Target: Anti-sigma factor antagonist, from Mycobacteriaceae (possibly one domain of it): MDGQLCTENWVGRVAVVAASGDLDMLTAPQLRDAVQAALAKDPTGLIVDLTSVEFLGSAGMQVLMETHNQTDGAQTRFAVVADGPATSRPLKITGIADLIDLFSSLDDALGNLTA
Starting antibody, heavy and light variable domains, each numbered straight through: VH: EVQLQESGPSLVKPSQTLSLTCSVTGDSSRRRSWSWIRKFPGNKLEYMGYITKKDKAFYHPSLKSRISITRDTSKNQYYLQLNSVTTEDTATYYCARLSGEYWGQGTSVTVSS VL: DIVLTQSPATLSVTPGDSVSLSCRASQSDGLVVHWYQQKSHESPRLLIKYSSRLNSGIPSRFSGSGSGTDFTLSINSVETEDFGMYFCQQMHMLLYTFGGGTKLEIK

This is the structural model for those sequences.
């Protein structure tokens, strides 16, 4: 019933993959699959929205790192939305926030990627 | 087409600083991250570190006290400095795009008296 | 820190043989690896991305598989141009490391 971890939405040519619940070793593959499905459609930008994520483990952070590396070699811009102790804090503490484009809201991320 | 070219000295004396330059052509984007990797005699590779589009550098822990990676975006150039070299730093040095799809040709550096 | 152990260190084969090269991580489920080929006097060449995705322009006789801590590069019917060094590389968080390599040589 609440088994759908990720949803895909579009704002123009920017794909938005929103995740929810826990991102750990068991569930991170669903995020990876959703990101890959979105990238296969050749967006100009990809946003991973973690607003509804309650736990961001190392496996989830690894998916974000992989996505950054993939988009860094391509034309697609990549951003992450995270605002809260479960998501943005782990990204800042680990130093991943120094690598990726991190925004506190979807509107800010969209504004950056569509400018 | 993206092309990378390493340049710098081929011979460096122990205790000196090794300085290498990576020149990039054919890159139509400024939002790239770039790496330095080296290959030792005996065919072992070491990922030395990389610099991000945010000008933040990340280094292999074993090198952190003596490595610096910087860039000059106006010249589309990326730099490696490795301080206090020893003969164990003798290697072929490569620059590469972080994604791993584009590499320079490599430059051989010998550290010897 | 994650250590990547590649085996065997050297693999001697005849052209036409099919082979598998092993990369084992010391820990960390959820890890993915890249595979590179390096021939003498050449730069590394990316073969496989994210454990199983064939890089553009790489012959289909190359394939990658594995998950968890065990990863495999397979070459179906080795050709003479395939001899050289093979490296796996992990990207765990902000630390990137290579395995020790496997030398593929003619028997």
């Amino acid at each position: 019933m609440d088994g759908q971890l990720c949803t895909e939405n579009w704002v123009g040519r920017v794909a938005v993959v929103a995740a929810s619940g826990d991102l750990d070793m068991l569930t991170a593959p669903q995020l990876r699959d959703a990101v890959q499905a979105a990238l296969a459609k050749d967006p100009t930008g990809l946003i991973v929205d973690l607003t509804s994520v309650e736990f961001l483990g190392s496996a989830g952070m690894q998916v974000l790192m992989e996505t950054h590396n993939q988009t860094d070699g391509a034309q697609t811009r990549f951003a992450v939305v995270a605002d809260g102790p479960a998501t943005s804090r782990p990204l800042k503490i680990t130093g991943i926030a120094d690598l990726i484009d991190l925004f506190s809201s979807l509107d800010d991320a969209l504004g950056n990627l569509t400018a | 087409e993206v092309q990378l070219q390493e340049s710098g000295p081929s011979l460096v004396k122990p205790s000196q600083t090794l300085s290498l330059t990576c020149s990039v052509t054919g890159d139509s984007s400024r939002r790239r991250s770039w790496s330095w990797i080296r290959k030792f005699p005996g065919n072992k590779l070491e990922y030395m570190g990389y610099i991000t589009k945010k000008d933040k550098a990340f280094y292999h822990p074993s090198l952190k006290s003596r490595i610096s990676i910087t860039r000059d975006t106006s010249k589309n150039q990326y730099y490696l400095q490795l301080n206090s070299v020893t003969t164990e730093d003798t290697a072929t040095y490569y620059c590469a795009r972080l994604s791993g799809e584009y590499w320079g040709q490599g430059t051989s550096v010998t550290v010897s008296s | 820190d994650i250590v990547l152990t590649q085996s065997p260190a050297t693999l001697s084969v005849t052209p036409g043989d099919s082979v598998s090269l092993s990369c084992r991580a010391s820990q960390s489920d959820g890890l993915v690896v890249h595979w590179y080929q390096q021939k003498s006097h050449e730069s590394p060449r990316l073969l496989i991305k994210y454990s199983s995705r064939l890089n553009s322009g790489i012959p289909s006789r190359f394939s990658g598989s594995g998950s968890g801590t065990d990863f495999t590069l397979s070459i179906n019917s080795v050709e003479t141009e395939d001899f050289g060094m093979y490296f796996c590389q992990q990207m765990h968080m902000l630390l990137y490391t290579f395995g020790g390599g496997t030398k593929l040589e003619i028997k």

Every structure and binding outcome below is computed from modelled complexes of target and binder; none is measured.

## Trial 1: heavy S33R + light G30N + light M91S

Three substitutions go into the starting design. Heavy Ser33, in the first heavy loop, makes a backbone hydrogen bond to the target's Asp72. Light Gly30, in the first light loop, sits near the target's Arg32, Gln62 and Glu66 with little real contact. Light Met91, in the third light loop, makes a backbone hydrogen bond to Gln62 and lies against Asn69.

In this model, the triple substitution appears to leave the binder far worse at binding the target. The model does not settle on a placement for the variant, so no new contacts can be read. Arginine and asparagine add bulk while serine removes it, but nothing here separates the three effects. The starting design stays the best design so far.

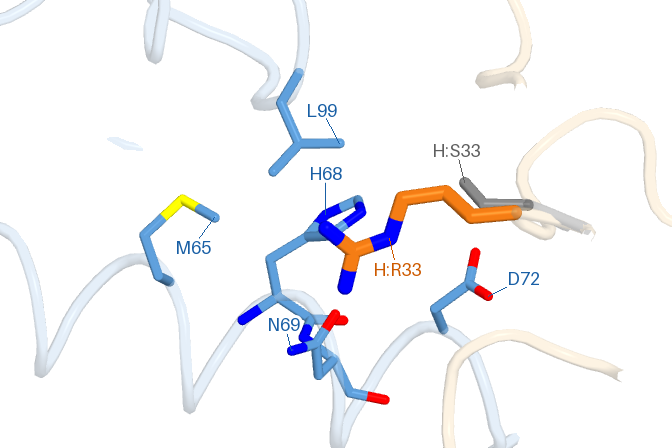
Heavy S33R laid onto the earlier design's pose, with target residues Met65, His68, Asn69, Asp72 and Leu99; the old side chain is gray, the new one orange and the target's residues blue. Dashes in these pictures mark polar contacts in a single prediction; the text goes by what most predictions agree on, which may be fewer bonds.

## Trial 2: heavy K53Y

Heavy Lys53 is in the second heavy loop, where its positive charge forms a salt bridge with the target's Asp101. Tyrosine replaces that charge with an aromatic ring and a hydroxyl.

Our model suggests that K53Y strongly hinders recognition of the target. Without a trustworthy pose, the fate of the Asp101 contact is unknown. Losing the charge pairing is a plausible cause, though only an inference. The starting design is kept.

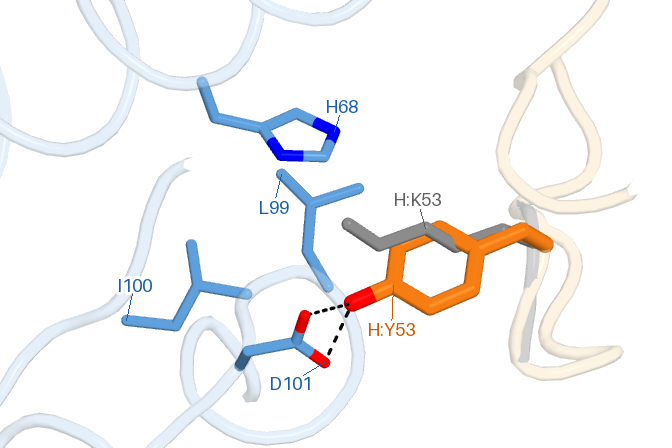
Heavy K53Y, with target residues His68, Leu99, Ile100 and Asp101.

## Trial 3: heavy S99R

Heavy Ser99, in the third heavy loop, comes near the target's Asn69 and Gly73 but makes little of either. Arginine is much longer and carries a positive charge.

The binding call for S99R against the target is a large predicted loss. The modelled placement is too uncertain to show where Arg99 goes. A long side chain may be hard to accommodate in this setting, but the contacts cannot confirm it. The starting design still stands.

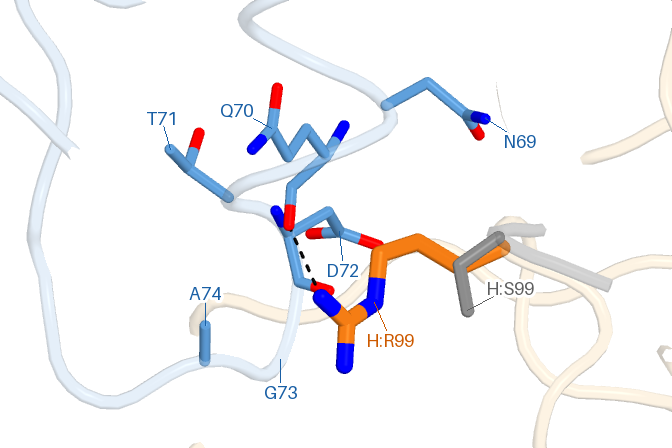
Heavy S99R, with target residues Asn69, Gln70, Thr71, Asp72, Gly73 and Ala74.

## Trial 4: heavy K53Y + heavy S99R + light H92Y

The substitutions of the last two trials now go in together, along with one in the third light loop. As before, heavy Lys53 pairs with Asp101 and heavy Ser99 does little near Asn69 and Gly73. Light His92 lies near the target's Gln62 without a substantial contact.

Taken together, the three substitutions may well bind the target more tightly than the starting design, a plain predicted gain. Heavy Tyr53 now hydrogen-bonds to Asp101. Heavy Arg99 lies along Asn69 and Gln70, and its side chain hydrogen-bonds to the backbone of Gln70. Light Tyr92 remains marginal, near Ser58 and Gln62. Elsewhere, heavy Arg31 gains a backbone-to-backbone hydrogen bond with Gly73, while heavy Arg32 loses its hydrogen bond to the backbone of Asp72.

The contacts do not explain why two substitutions that fail singly succeed in this company, and light H92Y is never tested by itself. All three are carried forward in the best design so far.

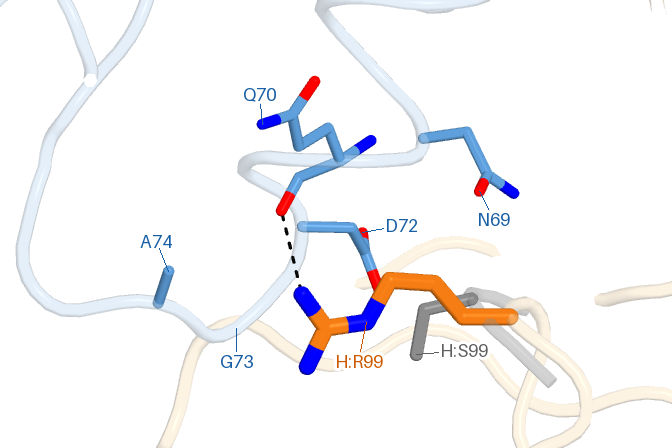
Heavy S99R, with target residues Asn69, Gln70, Asp72, Gly73 and Ala74.

## Trial 5: heavy S33E

In the best design so far, heavy Ser33 hydrogen-bonds to the target's Asp72 through both its backbone and its side chain. Glutamate is larger and negatively charged.

In this model, S33E appears to leave the binder far worse at binding the target. No dependable pose emerges. The likely difficulty is size: serine is small, and glutamate needs more room beside Asp72. The serine stays.

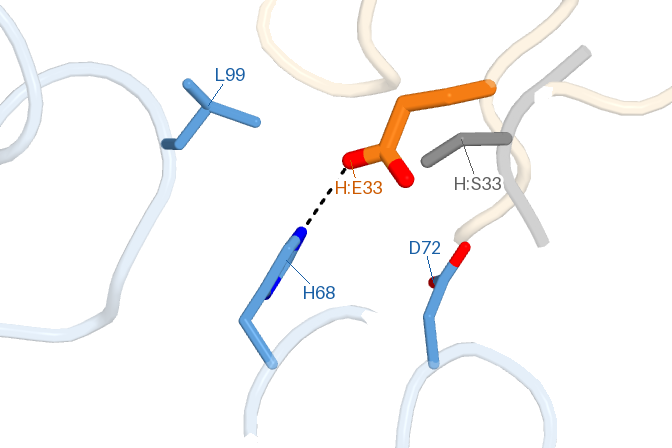
Heavy S33E, with target residues His68, Asp72 and Leu99.

## Trial 6: light D29V + light L31T + light L94F

Two of these positions are in the first light loop. Light Asp29 hydrogen-bonds to the target's Ser58 and rests on Ala59, while light Leu31 only skirts Glu66. In the third light loop, light Leu94 packs against Met65, Gly95 and Ile96.

Our model suggests that D29V + L31T + L94F strongly hinders recognition of the target. The new side chains cannot be placed with confidence. D29V removes a charged, polar group and L94F enlarges a greasy one, but the trial cannot say which matters. The best design so far is unchanged.

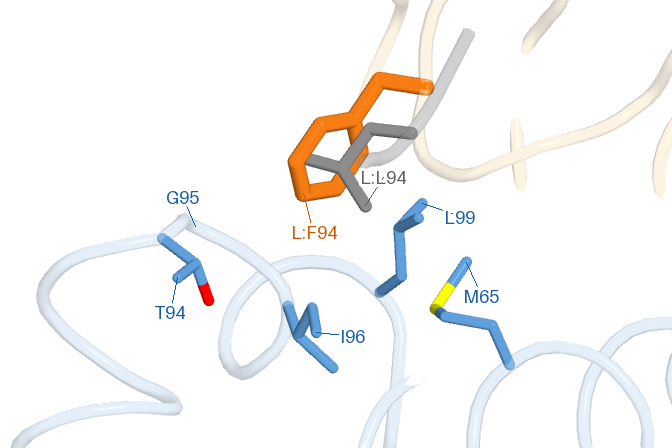
Light L94F, with target residues Met65, Thr94, Gly95, Ile96 and Leu99.

## Trial 7: heavy S29R + light L94R + light Y96Q

Heavy Ser29, in the first heavy loop, has only a slight contact with the target's Gly73. Light Leu94 still sits against Met65, Gly95 and Ile96. Light Tyr96, also in the third light loop, hydrogen-bonds to Asn69.

The binding call for S29R + L94R + Y96Q against the target is a large predicted loss. The model offers no reliable placement. Putting a charge where Leu94 meets Met65 and Ile96 is a poor chemical match, which may contribute, but the three effects remain entangled. None is kept.

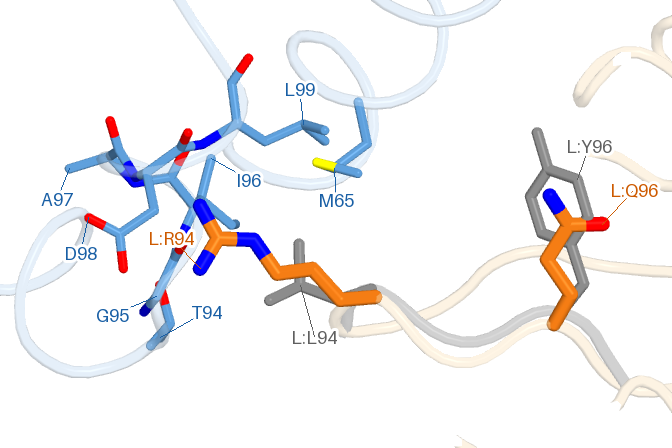
Light L94R and light Y96Q laid onto the earlier design's pose, with target residues Met65, Thr94, Gly95, Ile96, Ala97, Asp98 and Leu99.

## Trial 8: light Y96D

Light Tyr96 is now changed on its own. It hydrogen-bonds to the target's Asn69, and aspartate would replace its ring and hydroxyl with a short, negatively charged group.

Taken alone, the Y96D variant may well bind the target far less tightly than the best design so far. Its pose is unresolved, so any replacement contact is unknown. Loss of the tyrosine's hydroxyl, and with it the link to Asn69, is a reasonable inference. Tyr96 stays.

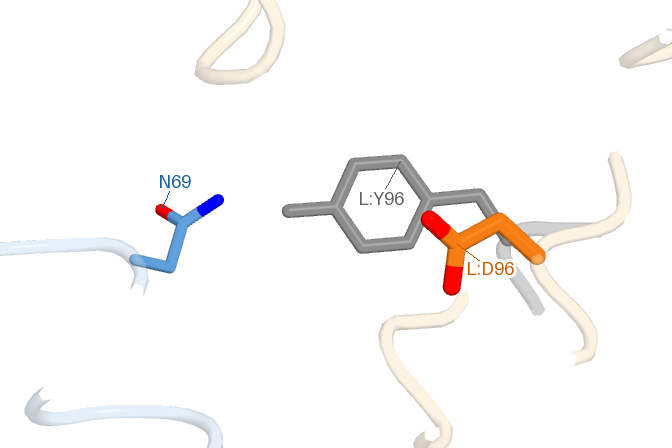
Light Y96D laid onto the earlier design's pose, with target residue Asn69.

## Trial 9: heavy R32S

Heavy Arg32, in the first heavy loop, lies against the target's Gly73. Serine is far shorter and uncharged.

In this model, R32S appears to leave the binder better at binding the target. Ser32 makes only slight contact with Asp72 and Gly73. Nearby, heavy Arg99 gains a hydrogen bond to the backbone of Asp72, and heavy Lys54 gains one to the backbone of Asp98. In exchange, Lys54 loses its salt bridge with Asp101, and heavy Arg97 loses its contacts with Asp72.

This exchange does not plainly account for the gain; a smaller side chain may simply be easier to accommodate here. R32S joins the best design so far.

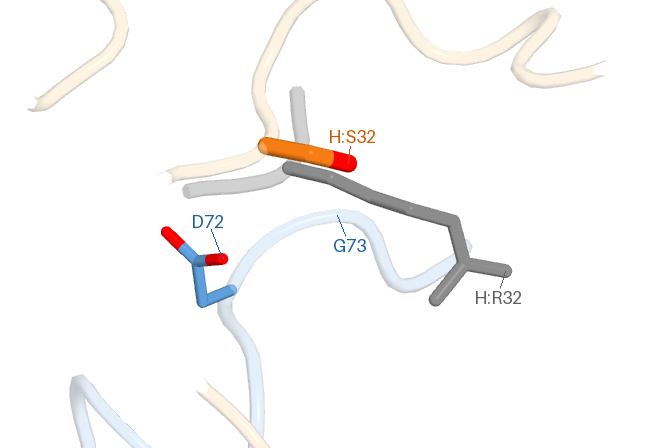
Heavy R32S, with target residues Asp72 and Gly73.

## Trial 10: heavy R31K

Heavy Arg31 does several jobs in the first heavy loop. Its backbone hydrogen-bonds with the backbone of the target's Gly73, while its side chain forms a salt bridge with Asp101 and packs on Arg77 despite the like charge. Lysine keeps the charge but not arginine's broad, flat end.

Our model suggests that R31K hinders recognition of the target. Lys31 keeps the backbone bond and the like charge near Arg77, but loses both the packing and the salt bridge. Heavy Lys54 picks up a salt bridge with Asp101, yet gives up its hydrogen bond to the backbone of Asp98. Arginine's broader end probably suits this spot better. Arg31 stays.

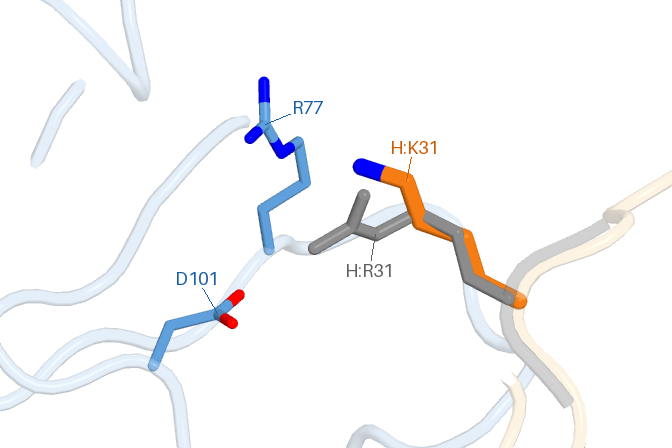
Heavy R31K, with target residues Arg77 and Asp101.

## Trial 11: heavy R31K + heavy R99Y + light Y50F

R31K returns with two companions. Heavy Arg31 has the contacts just described. Heavy Arg99 packs on the target's Asn69 and Gln70 and hydrogen-bonds to the backbone of Asp72. Light Tyr50, in the second light loop, hydrogen-bonds to Asn69 and to the backbone of Gln70, and also packs on Gln70.

The binding call for R31K + R99Y + Y50F against the target is a large predicted loss. No pose is secure enough to interpret. R99Y removes a positive charge and Y50F a hydroxyl, so polar contacts are probably lost, but their shares cannot be separated. The best design so far is unchanged.

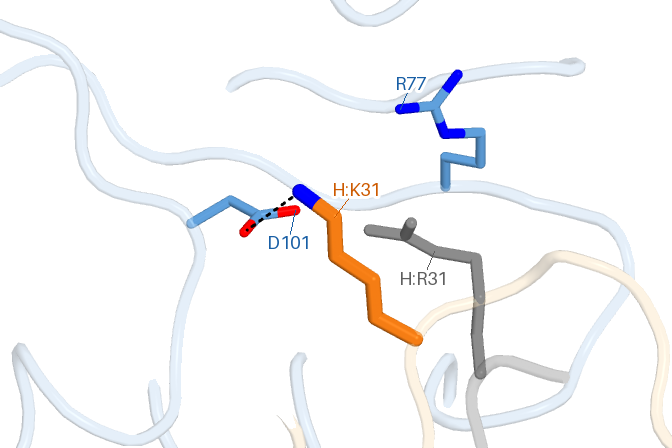
Heavy R31K, with target residues Arg77 and Asp101.

## Trial 12: heavy F58V

Heavy Phe58, in the second heavy loop, packs against the target's Asp98 and Leu99. Valine is also greasy, but smaller and not aromatic.

Taken alone, the F58V variant may well bind the target more tightly than the best design so far. Val58 keeps its packing on Leu99 and gives up Asp98, while heavy Thr52 loses its packing on Leu99. There is less contact, not more, so the contacts leave the gain unexplained; a smaller greasy side chain may be enough beside Leu99. F58V is carried forward.

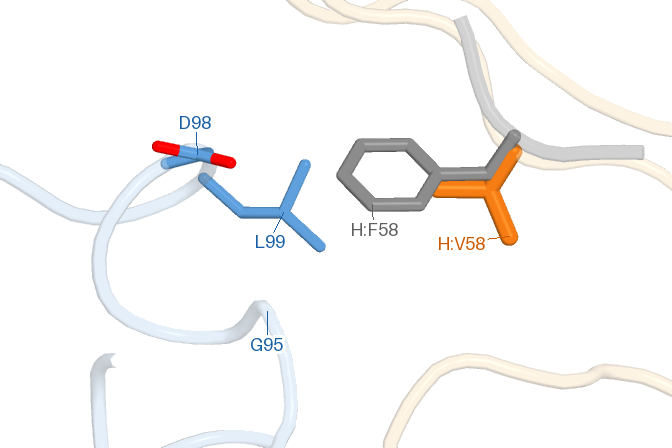
Heavy F58V, with target residues Gly95, Asp98 and Leu99.

## Trial 13: heavy T52S + heavy K56Y + light L31Q

Heavy Thr52 and heavy Lys56 share the second heavy loop. Thr52 has a slight contact with the target's Leu99, and Lys56 packs on Asp98. Light Leu31, in the first light loop, is only marginally in touch with Gln62.

In this model, T52S + K56Y + L31Q appears to leave the binder better at binding the target. Heavy Tyr56 packs on both Asp98 and Leu99, while heavy Ser52 and light Gln31 remain marginal. Heavy Tyr50 now packs on Leu99 too, and light Arg53 hydrogen-bonds to Gln70. Heavy Lys54 loses its hydrogen bond to the backbone of Asp98.

Tyr56's aromatic ring against Leu99 is a likely contributor, but no single substitution can claim the gain. All three enter the best design so far.

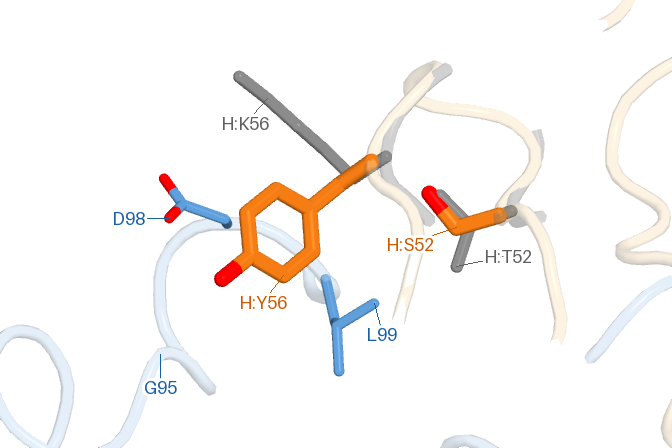
Heavy K56Y and heavy T52S, with target residues Gly95, Asp98 and Leu99.

## Trial 14: heavy L98H

Heavy Leu98, in the third heavy loop, packs on the target's Asp72. Histidine brings a polar ring.

Our model suggests that L98H hinders recognition of the target. His98 turns to Asn69, packing on it and hydrogen-bonding to it. Light Tyr50, however, loses its own hydrogen bond and packing at Asn69. The new contact may therefore displace an established one rather than add to it. Leu98 stays.

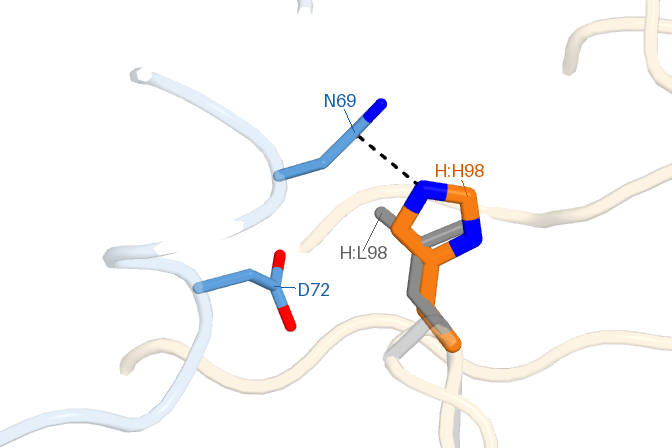
Heavy L98H, with target residues Asn69 and Asp72.

## Trial 15: light V32N + light L94E + light Y96F

Light Val32, in the first light loop, packs on the target's Glu66. In the third light loop, Leu94 packs on Gly95, Ile96 and Leu99, and Tyr96 hydrogen-bonds to Asn69.

The binding call for V32N + L94E + Y96F against the target is a predicted loss. Asn32 still packs on Glu66, but Glu94 has only weak contact with Met65, Thr94 and Leu99, and Phe96 has little hold on Asn69. Light Tyr50 also loses its contacts with Asn69 and its hydrogen bond to the backbone of Gln70. A charged group in Leu94's greasy surroundings and a missing hydroxyl at 96 could both contribute. The best design so far is retained.

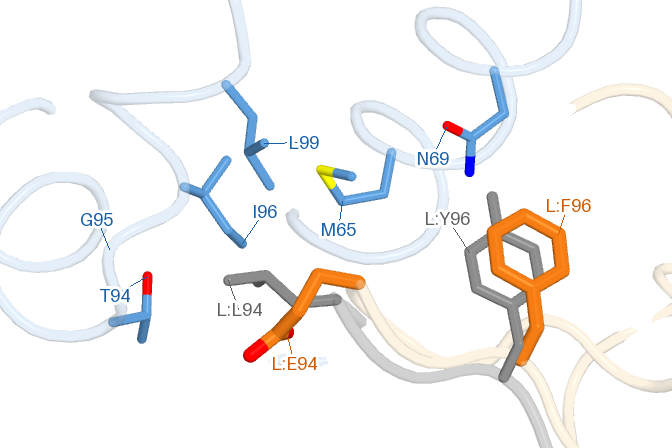
Light L94E and light Y96F, with target residues Met65, Asn69, Thr94, Gly95, Ile96 and Leu99.

## Trial 16: light Y96F

Y96F is now tested by itself. Tyr96 hydrogen-bonds to the target's Asn69; phenylalanine keeps the ring and drops the hydroxyl.

Taken alone, the Y96F variant may well bind the target far less tightly than the best design so far. Phe96 makes only slight contact with Asn69. Light Tyr50 loses its packing on Asn69 and its hydrogen bond to the backbone of Gln70, and light Arg53 loses its bond to Gln70. The missing hydroxyl is the likely root. Tyr96 stays.

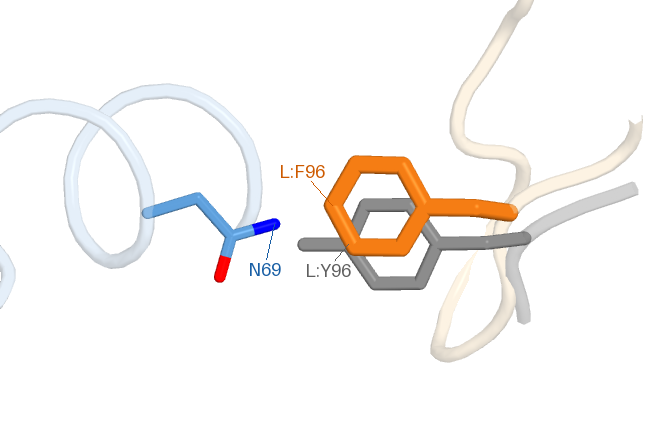
Light Y96F, with target residue Asn69.

## The final design

The overall best is the design from trial 13, predicted to bind far better than the start. It carries heavy R32S, T52S, K53Y, K56Y, F58V and S99R, with light L31Q and H92Y.

Final design, heavy and light variable domains: VH: EVQLQESGPSLVKPSQTLSLTCSVTGDSSRRSSWSWIRKFPGNKLEYMGYISYKDYAVYHPSLKSRISITRDTSKNQYYLQLNSVTTEDTATYYCARLRGEYWGQGTSVTVSS VL: DIVLTQSPATLSVTPGDSVSLSCRASQSDGQVVHWYQQKSHESPRLLIKYSSRLNSGIPSRFSGSGSGTDFTLSINSVETEDFGMYFCQQMYMLLYTFGGGTKLEIK

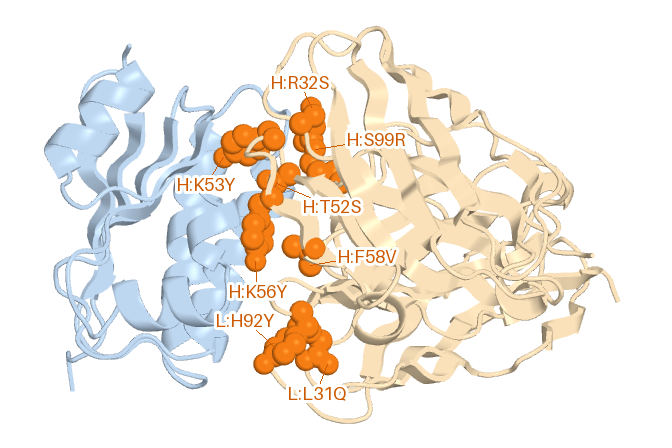
The whole final complex, target pale blue and binder pale orange, with the side chains that differ from the start as orange spheres.

## What this target wants from a binder

The predictions favor a light chain that keeps a tyrosine at 96. Aspartate and phenylalanine each fail there alone, which points to the hydroxyl facing Asn69. Light Leu94 looks best left greasy and no larger, since phenylalanine, arginine and glutamate all appear in losing combinations, though never alone.

On the heavy chain, position 31 favors arginine over lysine, near Asp101 and Arg77. Position 33 favors small serine beside Asp72: glutamate fails alone, and arginine fails in company. Position 32 favors serine over arginine, and position 98 leucine over histidine.

Around Leu99, the predictions favor valine at heavy 58 and, less certainly, tyrosine at heavy 56. Tyrosine at heavy 53 and arginine at heavy 99 depend on context: each fails alone in the starting design, yet both belong to a winning combination.

What to avoid, then, is bulk at heavy 33, loss of the hydroxyl at light 96 and, more tentatively, charge at light 94. A substitution that fails alone may still deserve a second test in new company.